Target, a bacterial diamine N-acetyltransferase: MTILETERLTLRKLSVDDAPFMLDLLNQPSFIQFIGDRGVRTLDDARDFIAKRYIPAYERLGFGIYLTSLKEDQTPIGICGLVKRDGLDDVDVGYAYLPKYWSKGYASESVSAVLAYARDELGIHRILGITTPDNTGSIRVLEKAGLKFERMVTLPGEEADLKLFAMDV

Starting binder, a 79-residue minibinder: SYDFESMDDQELLYAYFELALRFIKGELSEEEFRANVEEIRRVSREKLYEAADMYEEFYQSALAAKKRGGKPLPVFFID

The predicted pose of the binder on its target:
Amino acid sequence: MTILETERLTLRKLSVDDAPFMLDLLNQPSFIQFIGDRGVRTLDDARDFIAKRYIPAYERLGFGIYLTSLKEDQTPIGICGLVKRDGLDDVDVGYAYLPKYWSKGYASESVSAVLAYARDELGIHRILGITTPDNTGSIRVLEKAGLKFERMVTLPGEEADLKLFAMDV
Amino acid sequence: SYDFESMDDQELLYAYFELALRFIKGELSEEEFRANVEEIRRVSREKLYEAADMYEEFYQSALAAKKRGGKPLPVFFID
Repeated sequence: MTILETERLTLRKLSVDDAPFMLDLLNQPSFIQFIGDRGVRTLDDARDFIAKRYIPAYERLGFGIYLTSLKEDQTPIGICGLVKRDGLDDVDVGYAYLPKYWSKGYASESVSAVLAYARDELGIHRILGITTPDNTGSIRVLEKAGLKFERMVTLPGEEADLKLFAMDV
Repeated sequence: SYDFESMDDQELLYAYFELALRFIKGELSEEEFRANVEEIRRVSREKLYEAADMYEEFYQSALAAKKRGGKPLPVFFID
């Protein structure tokens, strides 16, 4: 069940039993501002979201978005993992944390561990990160993990220009 | 309705993002939003809270999000 561990964190596959946490995370005003409103309003919505968006990737791709918890007490604090999306040739790292856990180095710690996992266990040697230009906190996490800005990108069906960062691992 | 002086660092941070969401939805004017953000910054700085220096970046990000209409963005996650 645990995919990887860090100094302070464990990462594991999501299950539908994580719906209460996911409902809370997806409805954080900060999540909505930086990532968007996914329209998930009830526990049943959250179970369905996990089952349709996250769980299928683990079997189909061998990776996906993982639940991140504090090792010390098993408290879930966010999500982190790898995403394969249409419009990009390489996988990208993704993460989102509850605001009370920001600025403690958790995002950088989990991102760095996911990058190493991708290289060592999945044989993935180039990893991207995309974010809006105004998300300076996310940019700092990507840069601290070793990703470097390469170019602006507009994904299929989107109008917003995003910064694309990359790392050869 | 906000008593910022009574809030800890995390409470102020959550209050900021609730105000930002109201601003993005058009339920709070830019003038009202900025006034609240300045008060949050003042309180946070006086109490030496960790988030004190983040609010200007967050404010500029909320202005950008308002211009985008508050629509979901494909950042970090697959839809």

The site combined a helical stretch of the target, P29 to F34, with nearby loops and strands. The binder's first helix lay against that stretch and target W102, its third helix reached target D134, T136 and R140, and its C-terminal loop ran past target I35 toward Y95 and T131. Every structure and binding effect described here was computed, not measured.

Step 1 changed L to Y at position 21, in the binder's first helix, where leucine rested on target P29 and I32. The variant underperformed in silico. Tyrosine kept I32 but lost P29, suggesting that a flat ring fitted this nonpolar patch less well than a branched chain.

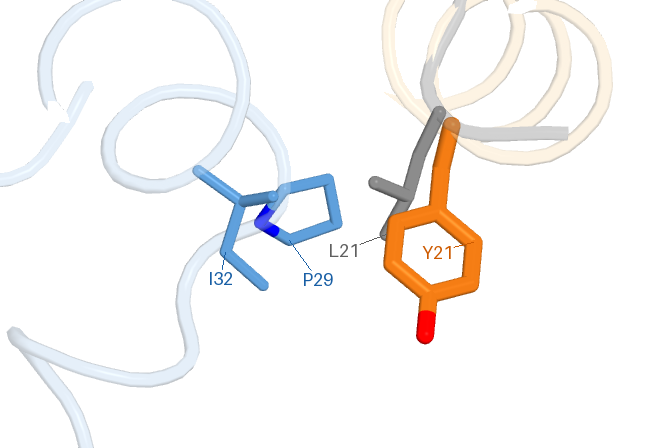
L to Y at position 21 beside target P29 and I32, with the old side chain gray, the new one orange and target residues blue. Here and below, any dashes link polar atoms that lie close in one sampled model; the description keeps to bonds found in a majority of the models.

Step 2 returned to the starting design with L to G at position 21 and V to I at position 75, a loop residue that only grazed target I35 and I130. The calculation disfavored the pair. I75 settled against target I130, T131 and L162, but G21 held no steady contact. Losing the leucine's packing, and placing flexible glycine in a helix, may have outweighed that gain.

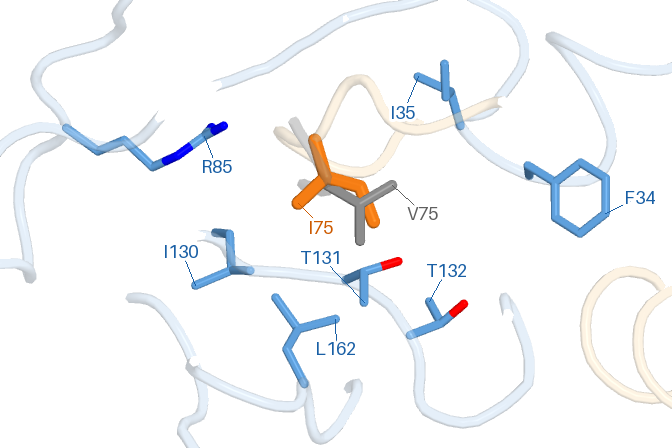
V to I at position 75, with target I35, I130, T131 and L162.

Step 3 made two loop edits, A to Y at position 51 and L to I at position 73. The alanine had no steady partner, while the leucine touched target T132 and made a backbone hydrogen bond with target I35. This variant outperformed the start in silico and became the working design. Y51 lay against target W102, and I73 kept the backbone bond while shifting its packing to I35. Target Q33 also gained contacts from binder Y16, A62 and A65. Added aromatic and aliphatic burial probably helped, although neither edit was tested alone.

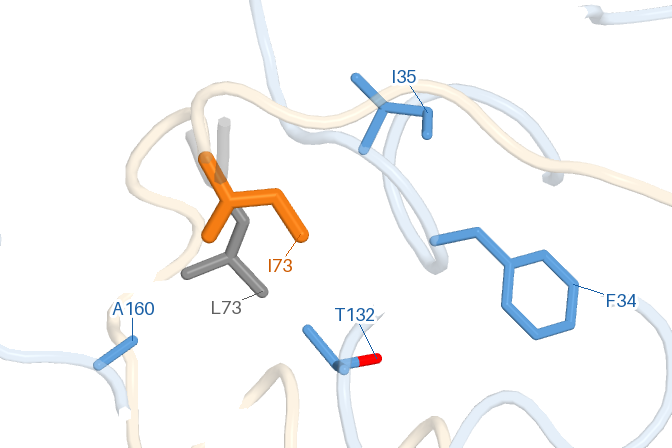
L to I at position 73, with target F34, I35 and T132.

Step 4 combined E to I at position 18 with S to G at position 61. The glutamate, in the first helix, brushed target P29. The serine, in the third, hydrogen-bonded to target Q33 and D134 and touched F34. The result was inferior by the score. I18 packed against P29, but G61 made only faint contact, the binder shifted, and several other links to Q33 disappeared. The serine hydroxyl may have helped hold the helix in place.

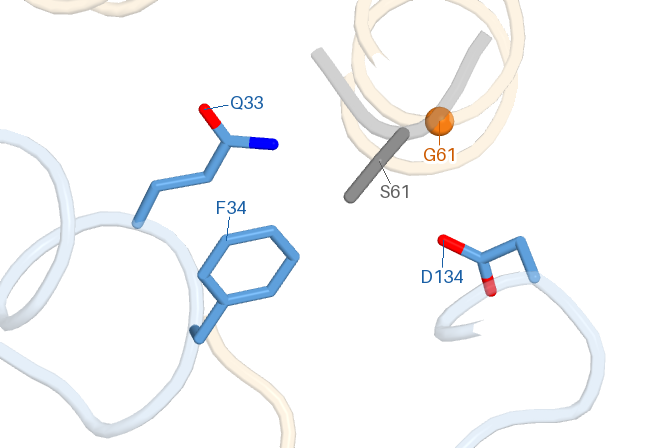
S to G at position 61, with target Q33, F34 and D134.

In step 5, D to E at position 9, a first-helix residue with no lasting target contact, accompanied I to L at position 78, which lay against target W102 from the C-terminal loop. The edits were expected to reduce affinity. E9 found no partner either and L78 still touched W102, so the contacts left the loss unexplained.

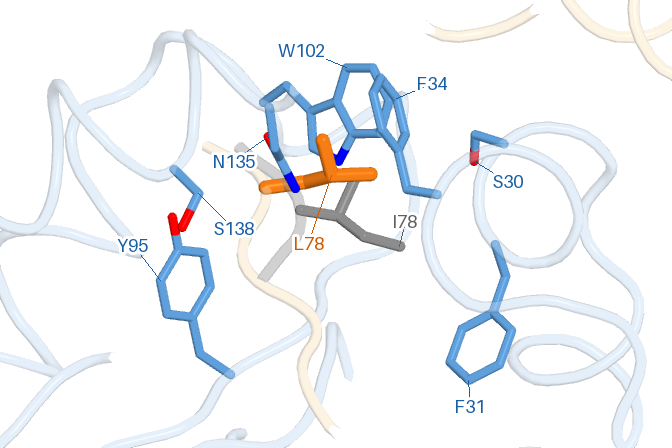
I to L at position 78, with target F31, F34, Y95 and W102.

Step 6 changed A to H at position 65, where the third helix met target Q33. The edit was disfavored by the calculation. Histidine scarcely reached Q33, and binder P72 and I73 lost their packing on target R38 and I35. A methyl group apparently suited this close approach better than a polar ring.

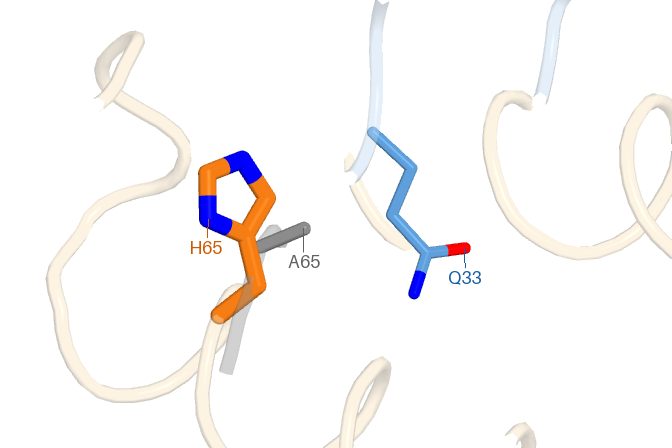
A to H at position 65, with target Q33.

Step 7 exchanged S for W at position 61, replacing the hydroxyl that bonded to target Q33 and D134. The variant underperformed by a wide margin in silico. Tryptophan packed against target F34, D134 and N135 and bonded to the D134 backbone, but it lost Q33, as did binder Y16, F58 and A62. Its bulk probably pushed apart the contacts around that glutamine.

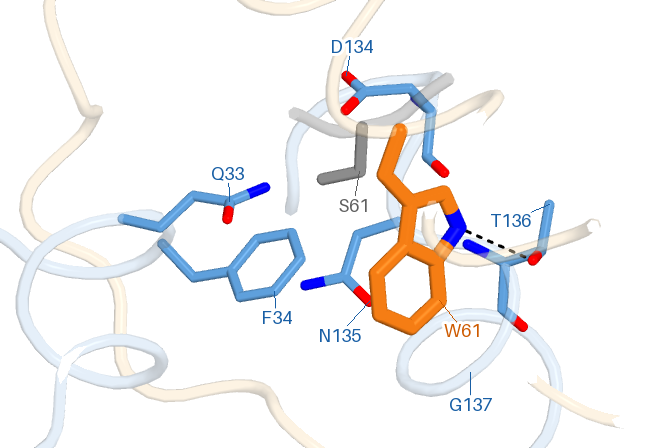
S to W at position 61, with target Q33, F34, D134 and N135.

Step 8 paired E to S at position 57 with D to G at position 79. The glutamate, in the third helix, had a hydrogen bond to target T136 and a salt bridge to R140, and the terminal aspartate lay against target V141. The pair was expected to enhance affinity, and both edits entered the working design. S57 gave up the salt bridge, kept T136 and added a bond to the backbone of target D134, while G79 lightly touched target Y95, W102 and A107. The short serine may have fitted more closely, or removing a carboxylate from beside a nonpolar residue may have lowered the cost of shedding water.

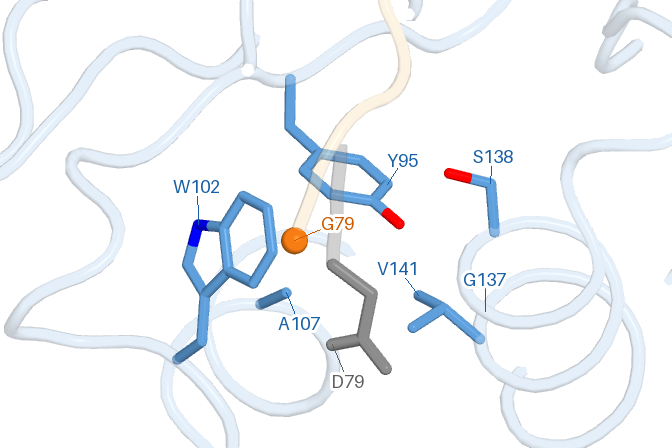
D to G at position 79, with target Y95, W102, A107 and V141.

Step 9 introduced F to Y at position 17 and V to T at position 75. The phenylalanine, in the first helix, sat among target P29, S30, Q33, F34 and W102, and the valine by then rested on target I130, T131 and L162. The variant was far inferior by the score. Y17 kept the same neighbors, while T75 traded its packing for a hydrogen bond to the I130 backbone. Each edit put a hydroxyl into largely nonpolar surroundings, a plausible cost that could not be divided between them.

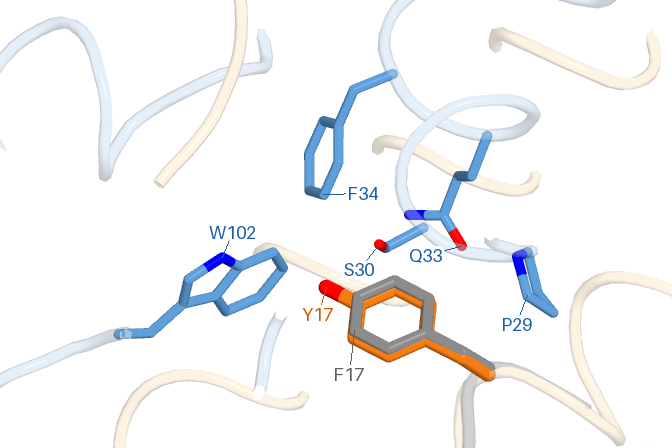
F to Y at position 17, with target P29, S30, Q33, F34 and W102.

Step 10 changed S to N at position 61. In the working design, this serine bonded to target Q33 and touched F34 and D134. The calculation favored the edit, and it was carried forward. Asparagine hydrogen-bonded to target Q33, T132 and D134 while staying against F34. Its amide, both donor and acceptor, seemed long enough to bridge these partners without the crowding attributed to tryptophan.

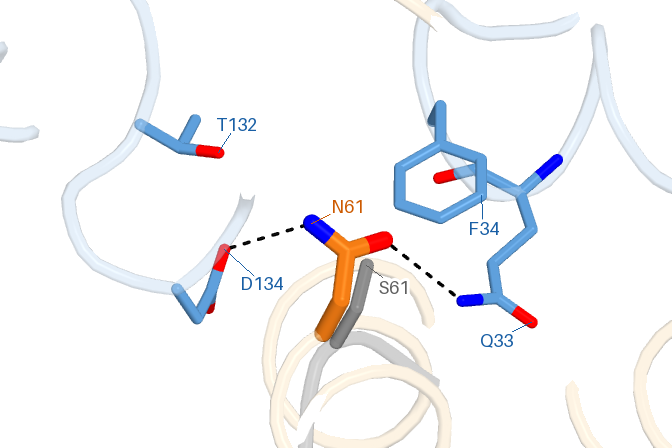
S to N at position 61, with target Q33, F34, T132 and D134.

Step 11 made two edits in the C-terminal loop, K to R at position 71 and V to F at position 75. The lysine skimmed target I35 and G36, and the valine packed against target I130, T131 and L162. The variant underperformed in silico. R71 stayed peripheral, but F75 left the valine's partners for target R85, and binder F76 and F77 lost target G94 and G129, respectively. The ring may have been too large for the valine's niche.

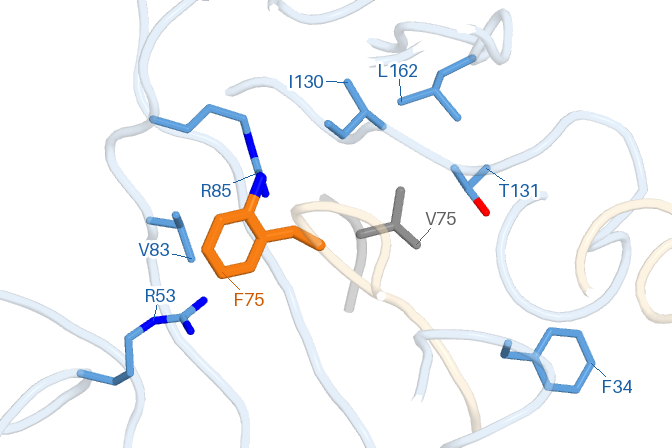
V to F at position 75, with target R85, I130, T131 and L162.

Step 12 joined A to N at position 62 with I to L at position 78. The alanine faced target Q33 from the third helix, and the isoleucine now nestled among target S30, F31, F34, I35, A96 and W102. The calculation strongly disfavored the pair. No reliable binding pose emerged, so new contacts could not be assigned. Crowding at Q33 or a poorer fit at position 78 might have contributed.

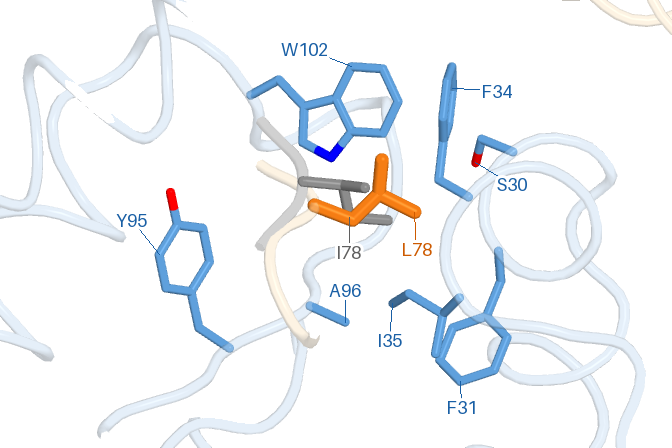
I to L at position 78, with target S30, F31, F34, I35, A96 and W102.

Step 13 changed L to W at position 21, again replacing the leucine on target P29 and I32. The edit was expected to reduce affinity sharply. Like tyrosine, tryptophan retained only I32, and binder Y16 also stopped packing against target Q33. Hydrogen bonds appeared elsewhere, but they apparently could not offset the poorer fit.

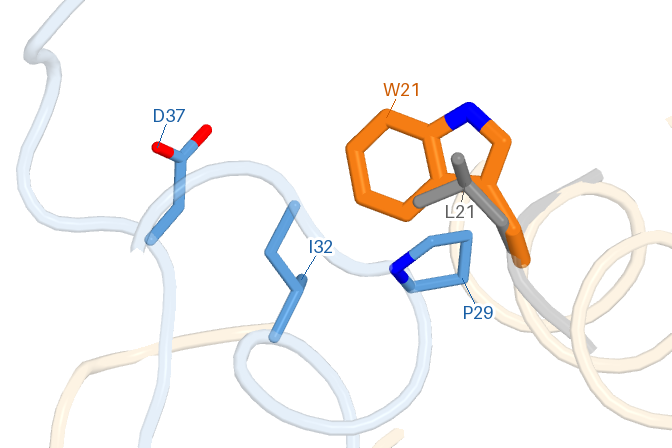
L to W at position 21, with target P29, I32 and D37.

Step 14 combined F to R at position 17, the ring amid target P29, S30, Q33, F34 and W102, with N to Y at position 61, the amide bridging target Q33, T132 and D134. The result was greatly inferior by the score. The complex could not be modelled with confidence. A charge in a largely nonpolar hollow and a bulky ring at a compact polar junction were both plausible causes.

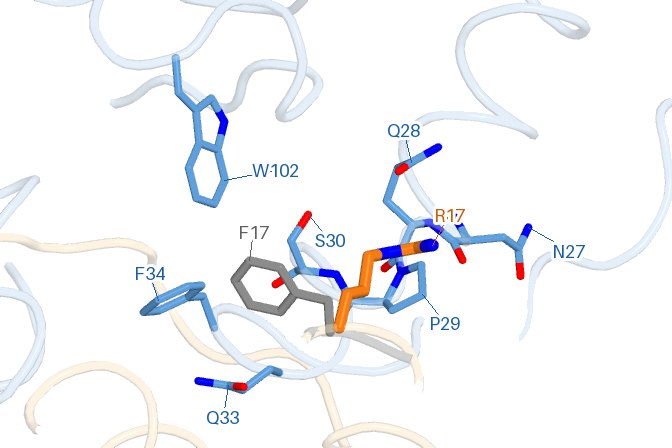
F to R at position 17, laid onto the earlier design's pose, with target P29, S30, Q33, F34 and W102.

Step 15 changed K to F at position 71, where lysine had only marginal contact with target I35 and G36. The variant underperformed in silico. Phenylalanine touched the same residues just as lightly, so the contacts offered no explanation.

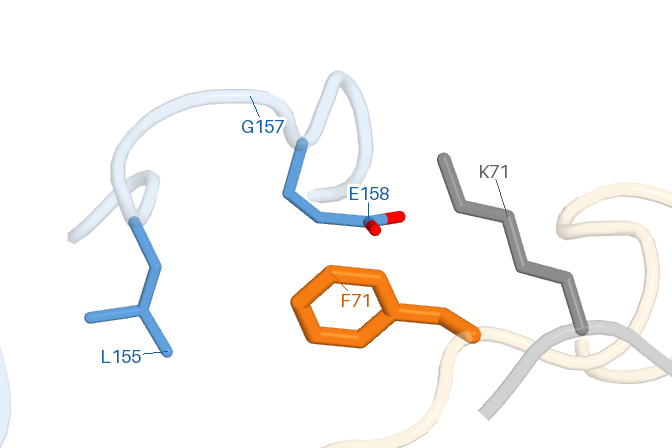
K to F at position 71, with target L155, G157 and E158.

The best design overall came from step 10 and carried Y51, S57, N61, I73 and G79. It was far superior to the start by the score, and its interface was predicted with confidence.

Final binder: SYDFESMDDQELLYAYFELALRFIKGELSEEEFRANVEEIRRVSREKLYEYADMYESFYQNALAAKKRGGKPIPVFFIG

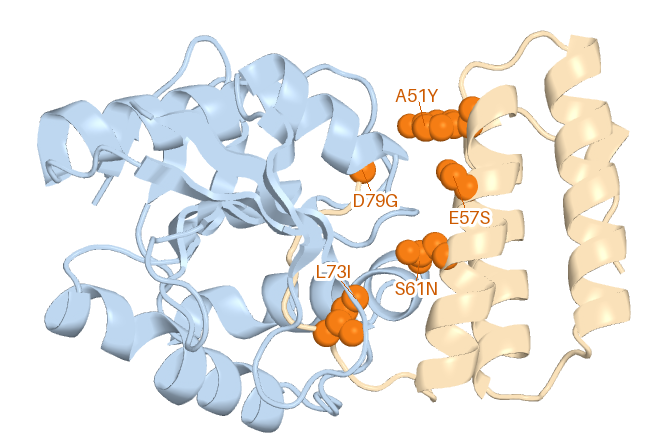
The final complex, with the target pale blue, the binder pale orange and the side chains that differ from the start as orange spheres.

For this target, the predictions favored close nonpolar packing around a compact polar junction. In the binder's first helix, F17 lay between target P29, F34 and W102, and leucine at position 21 covered both P29 and I32. The third helix was best served by asparagine at position 61, bridging target Q33, T132 and D134, with alanines at positions 62 and 65 against Q33. Binder Y51 on target W102 and S57 on target T136 belonged to favored pairs of edits, as did I73 and G79, so their separate worth remained uncertain.

The C-terminal loop supplied the rest. Binder I73 lay on target I35, V75 on target I130, T131 and L162, and I78 among target F31, F34 and W102. Binder F76 and F77, never edited, packed along the strand bearing target Y95 and bonded to its backbone.

The predictions argued most directly against rings at binder positions 21, 61, 65 and 71. On the weaker evidence of paired edits, they also discouraged glycine at 21 or 61, polar groups at 17 or 75, a ring at 75, asparagine at 62 and leucine at 78.